The nanobody covers a patch of the target built mostly from strands, with a short loop at one side. The patch mixes exposed aromatic rings with several acidic side chains, so it offers a binder both greasy surface and negative charge. The target is argininosuccinate lyase from Alphaproteobacteria; the sequence used here may be only one domain of it.

Target sequence: MTLMMARTNHWTALLVGAAALLISTGAEAGSYRFNLHNSTSQYVITSFKTKENGVWSSNWLNSSIQPGETAVMEWNSDEGDCVVPFRVGWKGYETEQFQADWCKVTNIYMQDEGFTWD

Starting nanobody sequence: QVQLVESGGGSVQPGGSLRLSCVVSGYTSGIDTIGWFRQVPGKGLEWVSGIDIDTNYPYYADSVKGRFTISQDNAKNTVYLQMNSLKPEDTAMYYCAAAKGVWRDSSKYDYWGKGTQVTVSS

Computed backbone of the complex, before any changes:
């Protein structure tokens, strides 16, 4: 499993096997990593975006996340708010918007009718 | 153990307003969401609205967006559902419920109130 970071001004995530790297700002010192689990029965995650300073990011994902797969995501900065809105795009469906306290998230599990984290 | 007690139901004419309250008590660690569900006799539970109590972020079913507002007062351990522009099809027993995580699926909610009746009739 290879962890890759984009070193430009873009937010990017790479899916390597069942993992991807994403870059965004976090609230704690140092870089954050979290796991984005596609725990849905049949839905494919095609995008993950965050809203910072009133602006939605580009898509963090370089490839889709299939049901049962996990992507390793990473904020590329230790600056920013813990509570950040996010959008998840699903193949063939409209995006859904949520909000999370990312300082409390190591794992986020997207499921058919909602999500949980630990 | 978490306990939930609803209040504020009643009868109103179409176009009227009601405010439901859900008082939350007991051990609330591990509870992320308070949701409102409704049930019309002969039908299943319908998710109406939810609030992430840590982030204060609201969620709404499409059928109630723009008419209902969910909010909380943490000092009173109370979640509110302000229901405006009520329609006859809003007539139902309304339940508040609590879950770990954010869900539209009633099966994910471990703790339930006994419900409060809302009746909208001409």
């Amino acid at each position: 499993m290879t962890l890759m970071m984009a070193r430009t001004n873009h937010w990017t995530a790479l899916l390597v096997g069942a993992a991807a790297l994403l870059i965004s700002t976090g609230a704690e010192a140092g870089s954050y990593r979290f796991n984005l689990h596609n725990s849905t029965s049949q839905y494919v995650i095609t995008s993950f975006k965050t809203k910072e300073n009133g602006v939605w990011s580009s898509n963090w994902l370089n490839s889709s996340i299939q049901p049962g797969e996990t992507a390793v995501m990473e904020w590329n900065s230790d600056e920013g708010d813990c509570v950040v809105p996010f959008r998840v795009g699903w193949k063939g469906y409209e995006t859904e918007q949520f909000q999370a306290d990312w300082c409390k998230v190591t794992n986020i599990y997207m499921q058919d009718e909602g999500f949980t984290w630990d | 153990q978490v306990q939930l007690v609803e209040s504020g139901g009643g009868s109103v004419q179409p176009g009227g307003s009601l405010r439901l309250s859900c008082v939350v008590s007991g051990y609330t660690s591990g509870i992320d969401t308070i949701g409102w569900f409704r049930q019309v006799p002969g039908k299943g539970l319908e998710w109406v609205s939810g609030i992430d109590i840590d982030t204060n972020y609201p969620y709404y079913a499409d059928s109630v967006k723009g008419r209902f507002t969910i909010s909380q007062d943490n000092a009173k351990n109370t979640v509110y559902l302000q229901m405006n522009s009520l329609k006859p099809e809003d007539t139902a027993m309304y339940y508040c419920a609590a879950a770990k995580g954010v869900w539209r699926d009633s099966s994910k909610y471990d703790y339930w109130g006994k419900g409060t009746q809302v009746t909208v009739s001409s």

All structures and binding outcomes described here are computed predictions; none has been measured. Numbering simply runs along each chain as shown, so it may differ from standard antibody schemes.

On the target, the patch takes in Val83, the stretch from Glu96 to Asp101, and the stretch from Gln111 to Trp117. The nanobody reaches it with three loops. In CDR1, Asp32 lies against target Trp117. In CDR2, Thr55 touches Val83, Tyr57 hydrogen-bonds to Gln97, and Tyr59 covers Phe98. Asp54 has a mixed position: it forms a salt bridge with target Lys104 but also sits close to the like-charged Asp101. In CDR3, Val102 pairs backbone to backbone with Phe115, Trp103 spreads over Gln111, Gly114, Phe115 and Thr116, and Arg104 forms salt bridges with Glu96 and Glu113. Asp105 rests against Glu113.

Each variant below is compared with the template, meaning the best design so far. The starting nanobody is the first template.

## Variant 1: Lys100→Glu

The binder bearing Lys100→Glu is predicted to stick to the target far worse than the template, which stays unchanged. Lys100, in CDR3, only grazes target Thr116 and Trp117. With Glu100, the model finds no dependable placement on the target at all. A likely reason is charge: the edit swaps a positive side chain for a negative one beside a patch that already holds acidic residues.

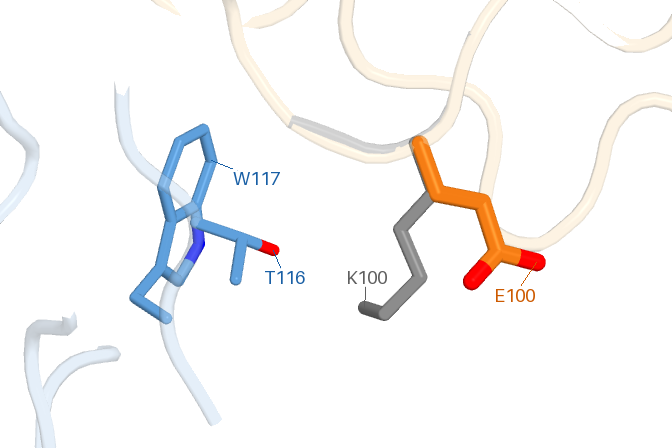
Lys100→Glu near target Thr116 and Trp117, with the variant laid onto the earlier pose; the old side chain is gray, the new one orange and the target's residues blue. Only one of the repeated predictions is pictured each time, with dashes for its possible hydrogen bonds; the text counts only contacts that most of the models share.

## Variant 2: Asp32→Met with Thr55→Tyr

Checked in silico, Asp32→Met together with Thr55→Tyr looks like a severe binder downgrade, so the template stays. Asp32 sits against target Trp117 and Thr55 against Val83, and neither replacement has a trustworthy modelled position. Tyrosine is much bulkier than threonine and may fit poorly at position 55, but the two edits came together, so the loss can't be assigned to either.

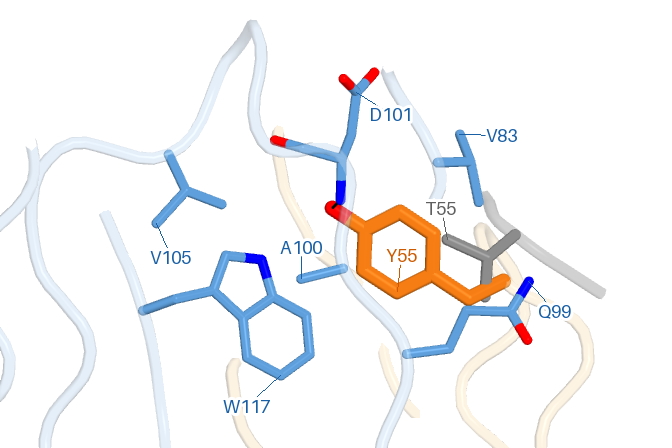
Thr55→Tyr in CDR2, shown with target Val83, Gln99, Ala100, Asp101, Val105 and Trp117.

## Variant 3: Val102→Ile

Re: Val102→Ile on this binder — it is predicted to bind the target just like the template, which is kept. Val102 sits in CDR3, pairing its backbone with that of target Phe115 while its side chain touches Phe115 and Trp117. Ile102 keeps every one of those contacts. The probable explanation is similarity: isoleucine is also greasy and only slightly larger.

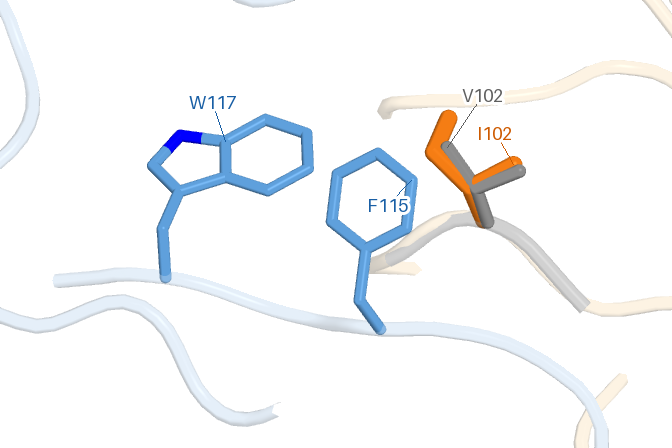
Val102→Ile beside target Phe115 and Trp117.

## Variant 4: Lys100→Trp with Val102→Ile

All told, the variant with Lys100→Trp and Val102→Ile is predicted to bind the target far more weakly, and the template stands. Neither new residue has a reliable modelled contact. Val102→Ile was level with the template on its own, so suspicion falls on Trp100, or on the pairing. Tryptophan, like the glutamate tried earlier, removes the positive charge of Lys100, which may matter near this acidic surface.

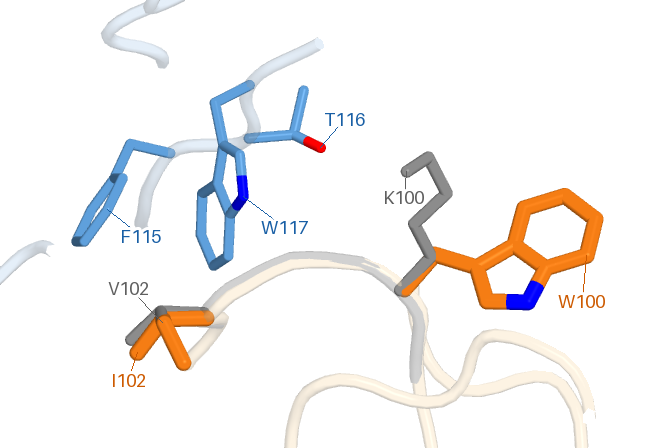
Lys100→Trp and Val102→Ile near target Phe115, Thr116 and Trp117, with the variant laid onto the earlier pose.

## Variant 5: Gly101→Val with Val102→Leu

Binding by the variant with Gly101→Val and Val102→Leu is predicted to trail that of the template by a wide margin, so neither edit is carried forward. Gly101 lightly brushes target Phe115, Thr116 and Trp117, next to the backbone pairing made by Val102. The variant has no credible placement. Glycine has no side chain, so valine may crowd this tight spot, but Leu102 arrived at the same time and could share the blame.

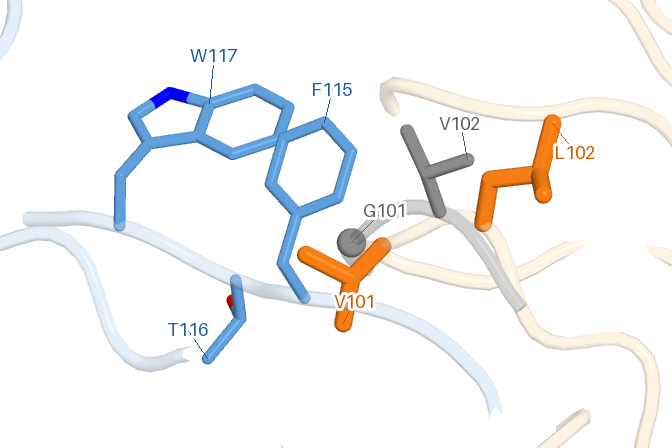
Gly101→Val and Val102→Leu near target Phe115, Thr116 and Trp117, with the variant laid onto the earlier pose.

## Variant 6: Thr55→Val

In the Thr55→Val variant, the interaction with the target is predicted to be strengthened, and this design becomes the new template. Thr55, in CDR2, touches only Val83. Val55 still does, and it also reaches Gln99 and Asp101, with its backbone hydrogen-bonding to Gln99. Replacing threonine's hydroxyl with a methyl group probably suits the greasy contact with Val83 better.

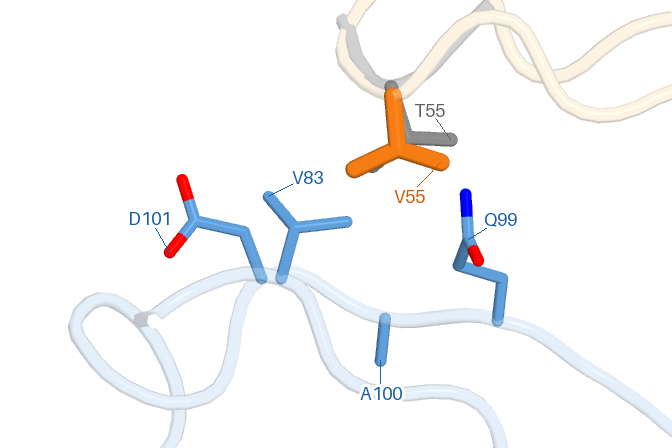
Thr55→Val beside target Val83, Gln99, Ala100 and Asp101.

## Variant 7: Tyr59→Leu

The binder bearing Tyr59→Leu is predicted to stick to the target as well as the template, which remains the Val55 design. Tyr59 lies at the far end of CDR2, against target Phe98, and Leu59 keeps that contact. Presumably the ring of Phe98 needs a greasy neighbor here, and either side chain will serve.

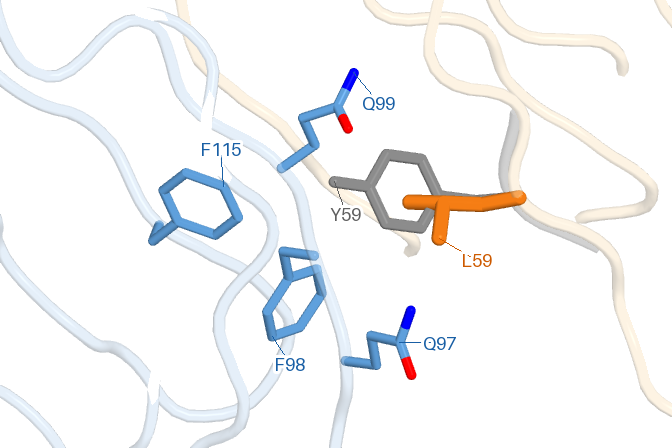
Tyr59→Leu near target Gln97, Phe98, Gln99 and Phe115.

## Variant 8: Asp52→Glu

Checked in silico, Asp52→Glu looks like a wash, and the template is kept. Asp52, in CDR2, makes only passing contact with target Gln99 and Trp117; Glu52 does the same and just reaches Phe115. Nearby, Asp54 is no longer close to Asp101, and Val55 loses its backbone hydrogen bond to Gln99. The edit preserves the charge and adds little length, which may be why the overall prediction hardly moves.

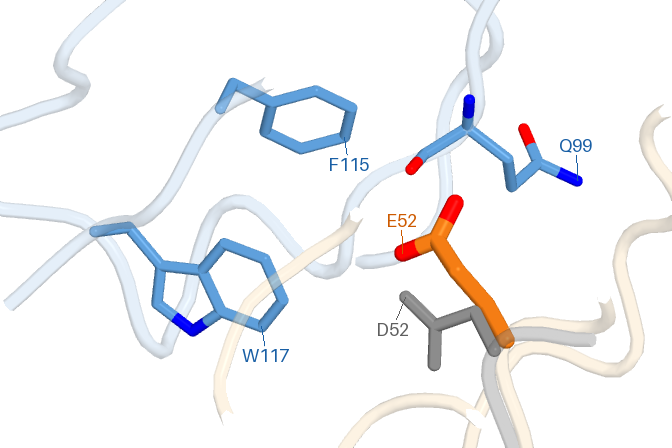
Asp52→Glu near target Gln99, Phe115 and Trp117.

## Variant 9: Asp54→Trp with Val55→Phe

Re: Asp54→Trp with Val55→Phe on this binder — the pair is predicted to bind the target far more loosely, so the template does not change. Before the edits, Asp54 has its salt bridge to Lys104 and its awkward closeness to Asp101, while Val55 touches Val83, Gln99 and Asp101. Afterward, neither position can be placed with confidence. Two large aromatic side chains in a row may be too bulky for this part of CDR2, though the result doesn't show which one does the harm.

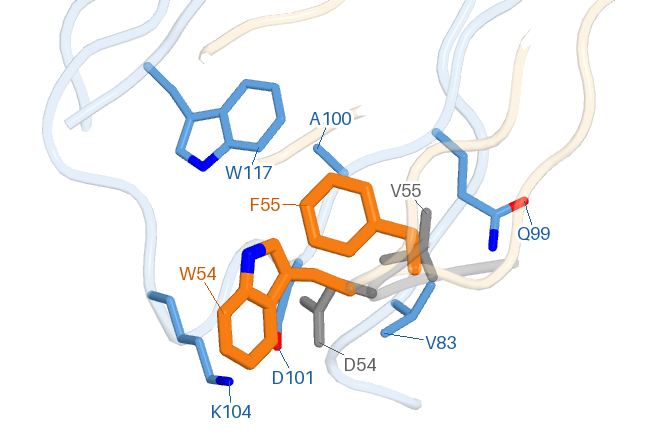
Asp54→Trp and Val55→Phe near target Val83, Gln99, Ala100, Asp101, Lys104 and Trp117.

## Variant 10: Val55→Gly

All told, the Val55→Gly variant is predicted to bind the target far more weakly, and Val55 stays in the template. This edit stands alone, so it tests the position directly. Glycine removes the side chain that touches Val83, Gln99 and Asp101, and the model no longer settles on a believable pose. The likely cause is the loss of that greasy contact.

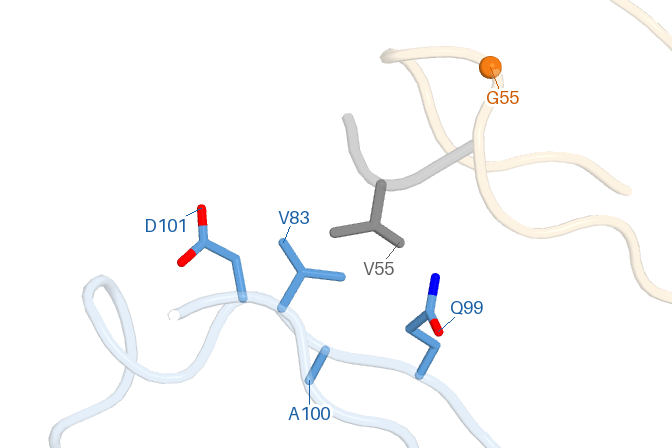
Val55→Gly near target Val83, Gln99, Ala100 and Asp101, with the variant laid onto the earlier pose.

## Variant 11: Ser29→Phe

Binding by the Ser29→Phe variant is predicted to resemble that of the template, which is retained. Ser29 is in CDR1 but has no lasting contact with the target, and neither does Phe29. Even a large change in size and polarity probably matters little where the side chain doesn't meet the target.

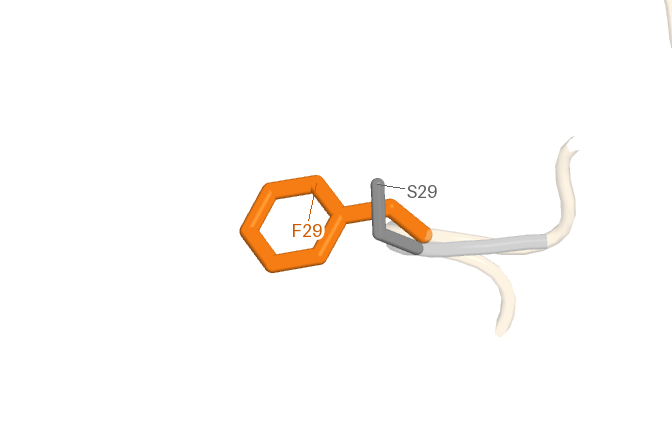
Ser29→Phe in CDR1, with no target residue close enough to be drawn.

## Variant 12: Lys100→Glu, on the Val55 template

In this Lys100→Glu variant, the interaction with the target is predicted to be severely weakened, and the template holds. The edit is the one from the first variant, now made beside Val55. This time the model does place the binder, but in a different pose: Glu100 forms a salt bridge with target Arg87, hydrogen-bonds to it through its backbone, and rests against Trp56. A negative side chain plausibly prefers a basic partner such as Arg87 to the acidic patch.

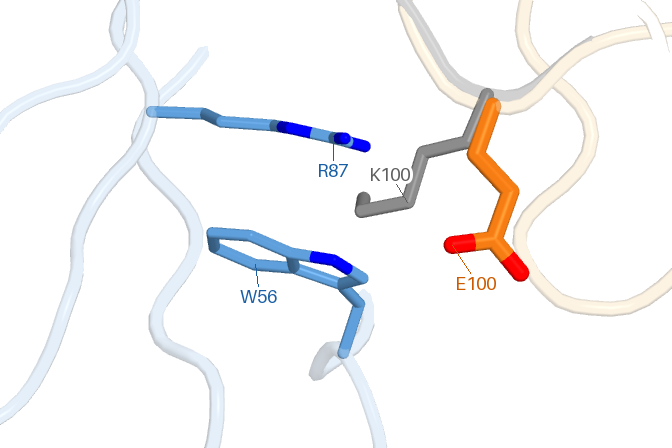
Lys100→Glu near target Trp56 and Arg87, with the old binder laid onto the new pose.

## Variant 13: Arg104→Asn

The binder bearing Arg104→Asn is predicted to stick to the target far worse than the template, so Arg104 is kept. In the template, this CDR3 residue forms a salt bridge with target Glu96 and pairs backbone to backbone with Glu113. Asn104 keeps the backbone pairing but loses the salt bridge. Elsewhere, binder Lys65 picks up a salt bridge to Glu96, and the side chain of Lys100 hydrogen-bonds to the backbone of Trp117, yet the prediction is still poor. Asparagine has no charge to offer Glu96, which is the simplest explanation.

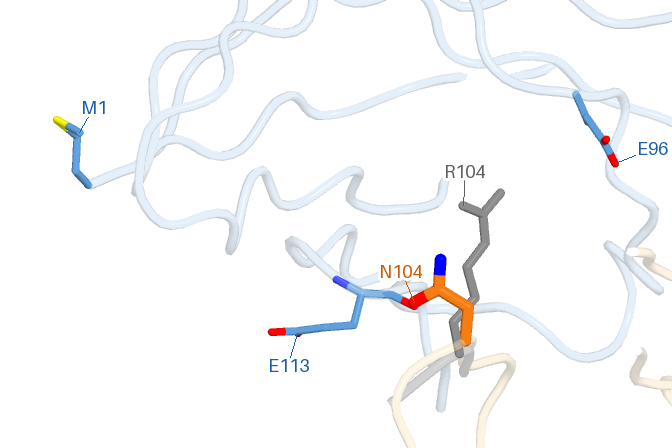
Arg104→Asn near target Met1, Glu96 and Glu113.

## Variant 14: Asp54→Ser with Tyr59→Leu

Checked in silico, Asp54→Ser with Tyr59→Leu looks like a binder upgrade, and both edits enter the template. Ser54 gives up the salt bridge to Lys104 along with the closeness to Asp101, and now just meets Trp117. Leu59 still covers Phe98, and Tyr57 gains contact with Gln97. Since Tyr59→Leu alone was level on this same template, the gain probably depends on Ser54, alone or in combination. Relief from the repulsion between Asp54 and Asp101 is one plausible reason.

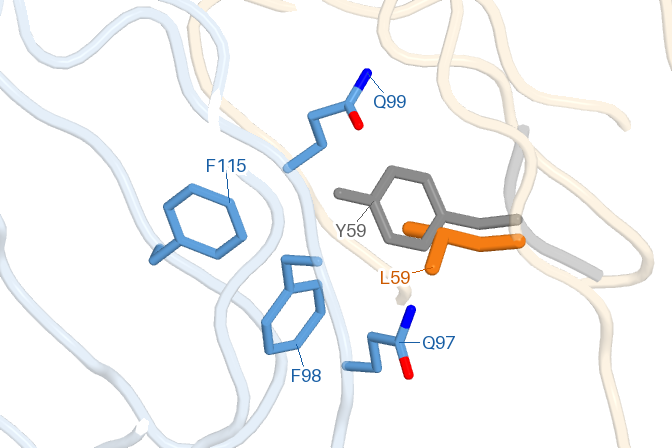
Tyr59→Leu near target Gln97, Phe98, Gln99 and Phe115.

## Variant 15: Thr33→Phe

Re: Thr33→Phe on this binder — it is predicted to bind the target more tightly, and Phe33 joins the template. The contacts don't explain this. Thr33, in CDR1, has no steady contact with the target, and neither does Phe33; the one change noted is that Trp103 no longer touches Phe115. Any benefit may be indirect, acting within the binder, but that remains a guess.

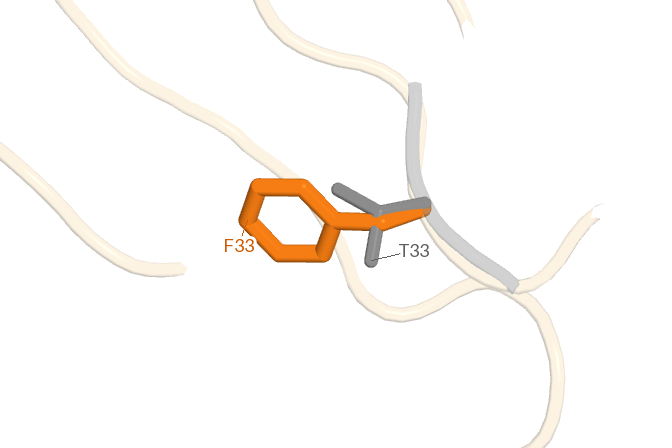
Thr33→Phe in CDR1, with no target residue close enough to be drawn.

## Variant 16: Val102→Tyr

All told, the Val102→Tyr variant is predicted to bind the target far more weakly, and Val102 remains. Tyr102 does make contacts: it hydrogen-bonds to Glu96, touches Phe98 and Phe115, and keeps the backbone pairing with Phe115. But it no longer touches Trp117, and its neighbors suffer. Arg104 loses both its backbone pairing and its salt bridge with Glu113, and Val55 loses its backbone hydrogen bond to Gln99. Tyrosine's greater bulk probably disturbs the surrounding fit.

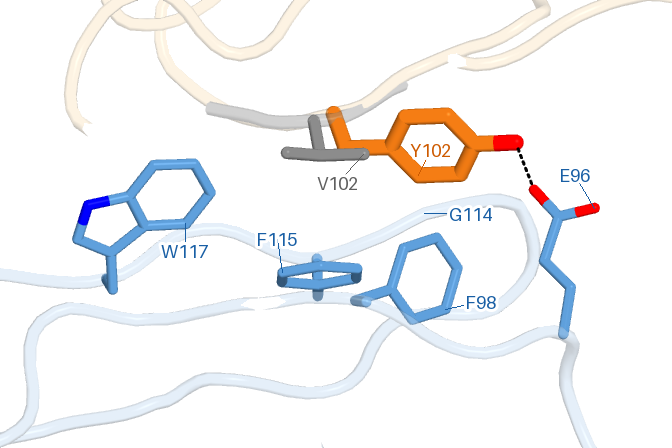
Val102→Tyr near target Glu96, Phe98, Gly114, Phe115 and Trp117.

## Variant 17: Ser54→Phe with Leu59→Met

Binding by the variant with Ser54→Phe and Leu59→Met is predicted to trail that of the template by a large margin, so neither edit is kept. Phe54 finds no stable contact with the target, while Met59 still covers Phe98. Arg104 also loses its salt bridge to Glu113. A large greasy side chain at position 54 may be unwelcome, but the two edits were not tested apart.

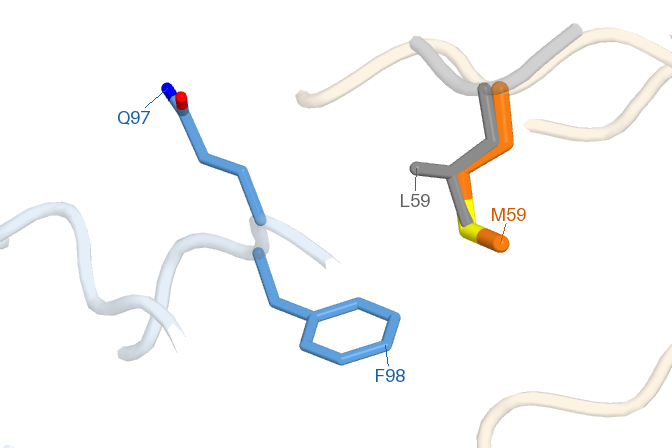
Leu59→Met near target Gln97 and Phe98.

## The best design

The best design overall is the template that came out of the Thr33→Phe variant. It differs from the starting nanobody by Thr33→Phe, Asp54→Ser, Thr55→Val and Tyr59→Leu, and it is predicted to bind far more strongly than that start.

Final nanobody sequence: QVQLVESGGGSVQPGGSLRLSCVVSGYTSGIDFIGWFRQVPGKGLEWVSGIDISVNYPLYADSVKGRFTISQDNAKNTVYLQMNSLKPEDTAMYYCAAAKGVWRDSSKYDYWGKGTQVTVSS

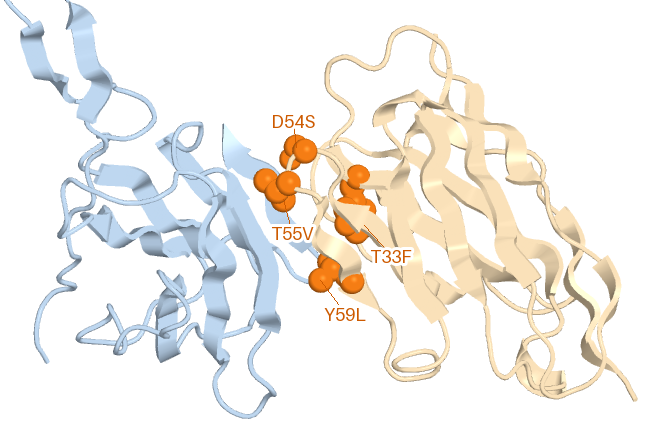
The whole final complex, with the target in pale blue, the binder in pale orange, and the side chains that differ from the start as orange spheres.

## What this target wants from a binder

The predictions favor a CDR3 that joins greasy contact to positive charge. Position 102 wants a compact, greasy side chain against Phe115 and Trp117: valine and isoleucine are equivalent, while tyrosine is heavily penalized. Position 104 wants arginine to answer the acidic Glu96 and Glu113, since asparagine does poorly even with its backbone pairing intact. Position 100 favors lysine. Glutamate fails there twice, and tryptophan fails alongside an edit that is harmless alone.

In CDR2, position 55 favors valine, which is better than threonine and far better than glycine. Tyrosine and phenylalanine also fail there, though only in company with other edits. Position 59 needs something greasy over Phe98, and leucine and tyrosine do equally well. At position 54, serine appears preferable to aspartate near Asp101, with the caution that it was tested only together with Leu59; large aromatics there appear only in failed pairs.

Tyr57, Trp103 and Asp105 hold their contacts throughout the final interface but were never varied, so their importance is untested. Phe33 is favored for reasons the contacts don't reveal. Above all, the predictions advise against negative charge at position 100, the loss of arginine at 104, and bulk at 102.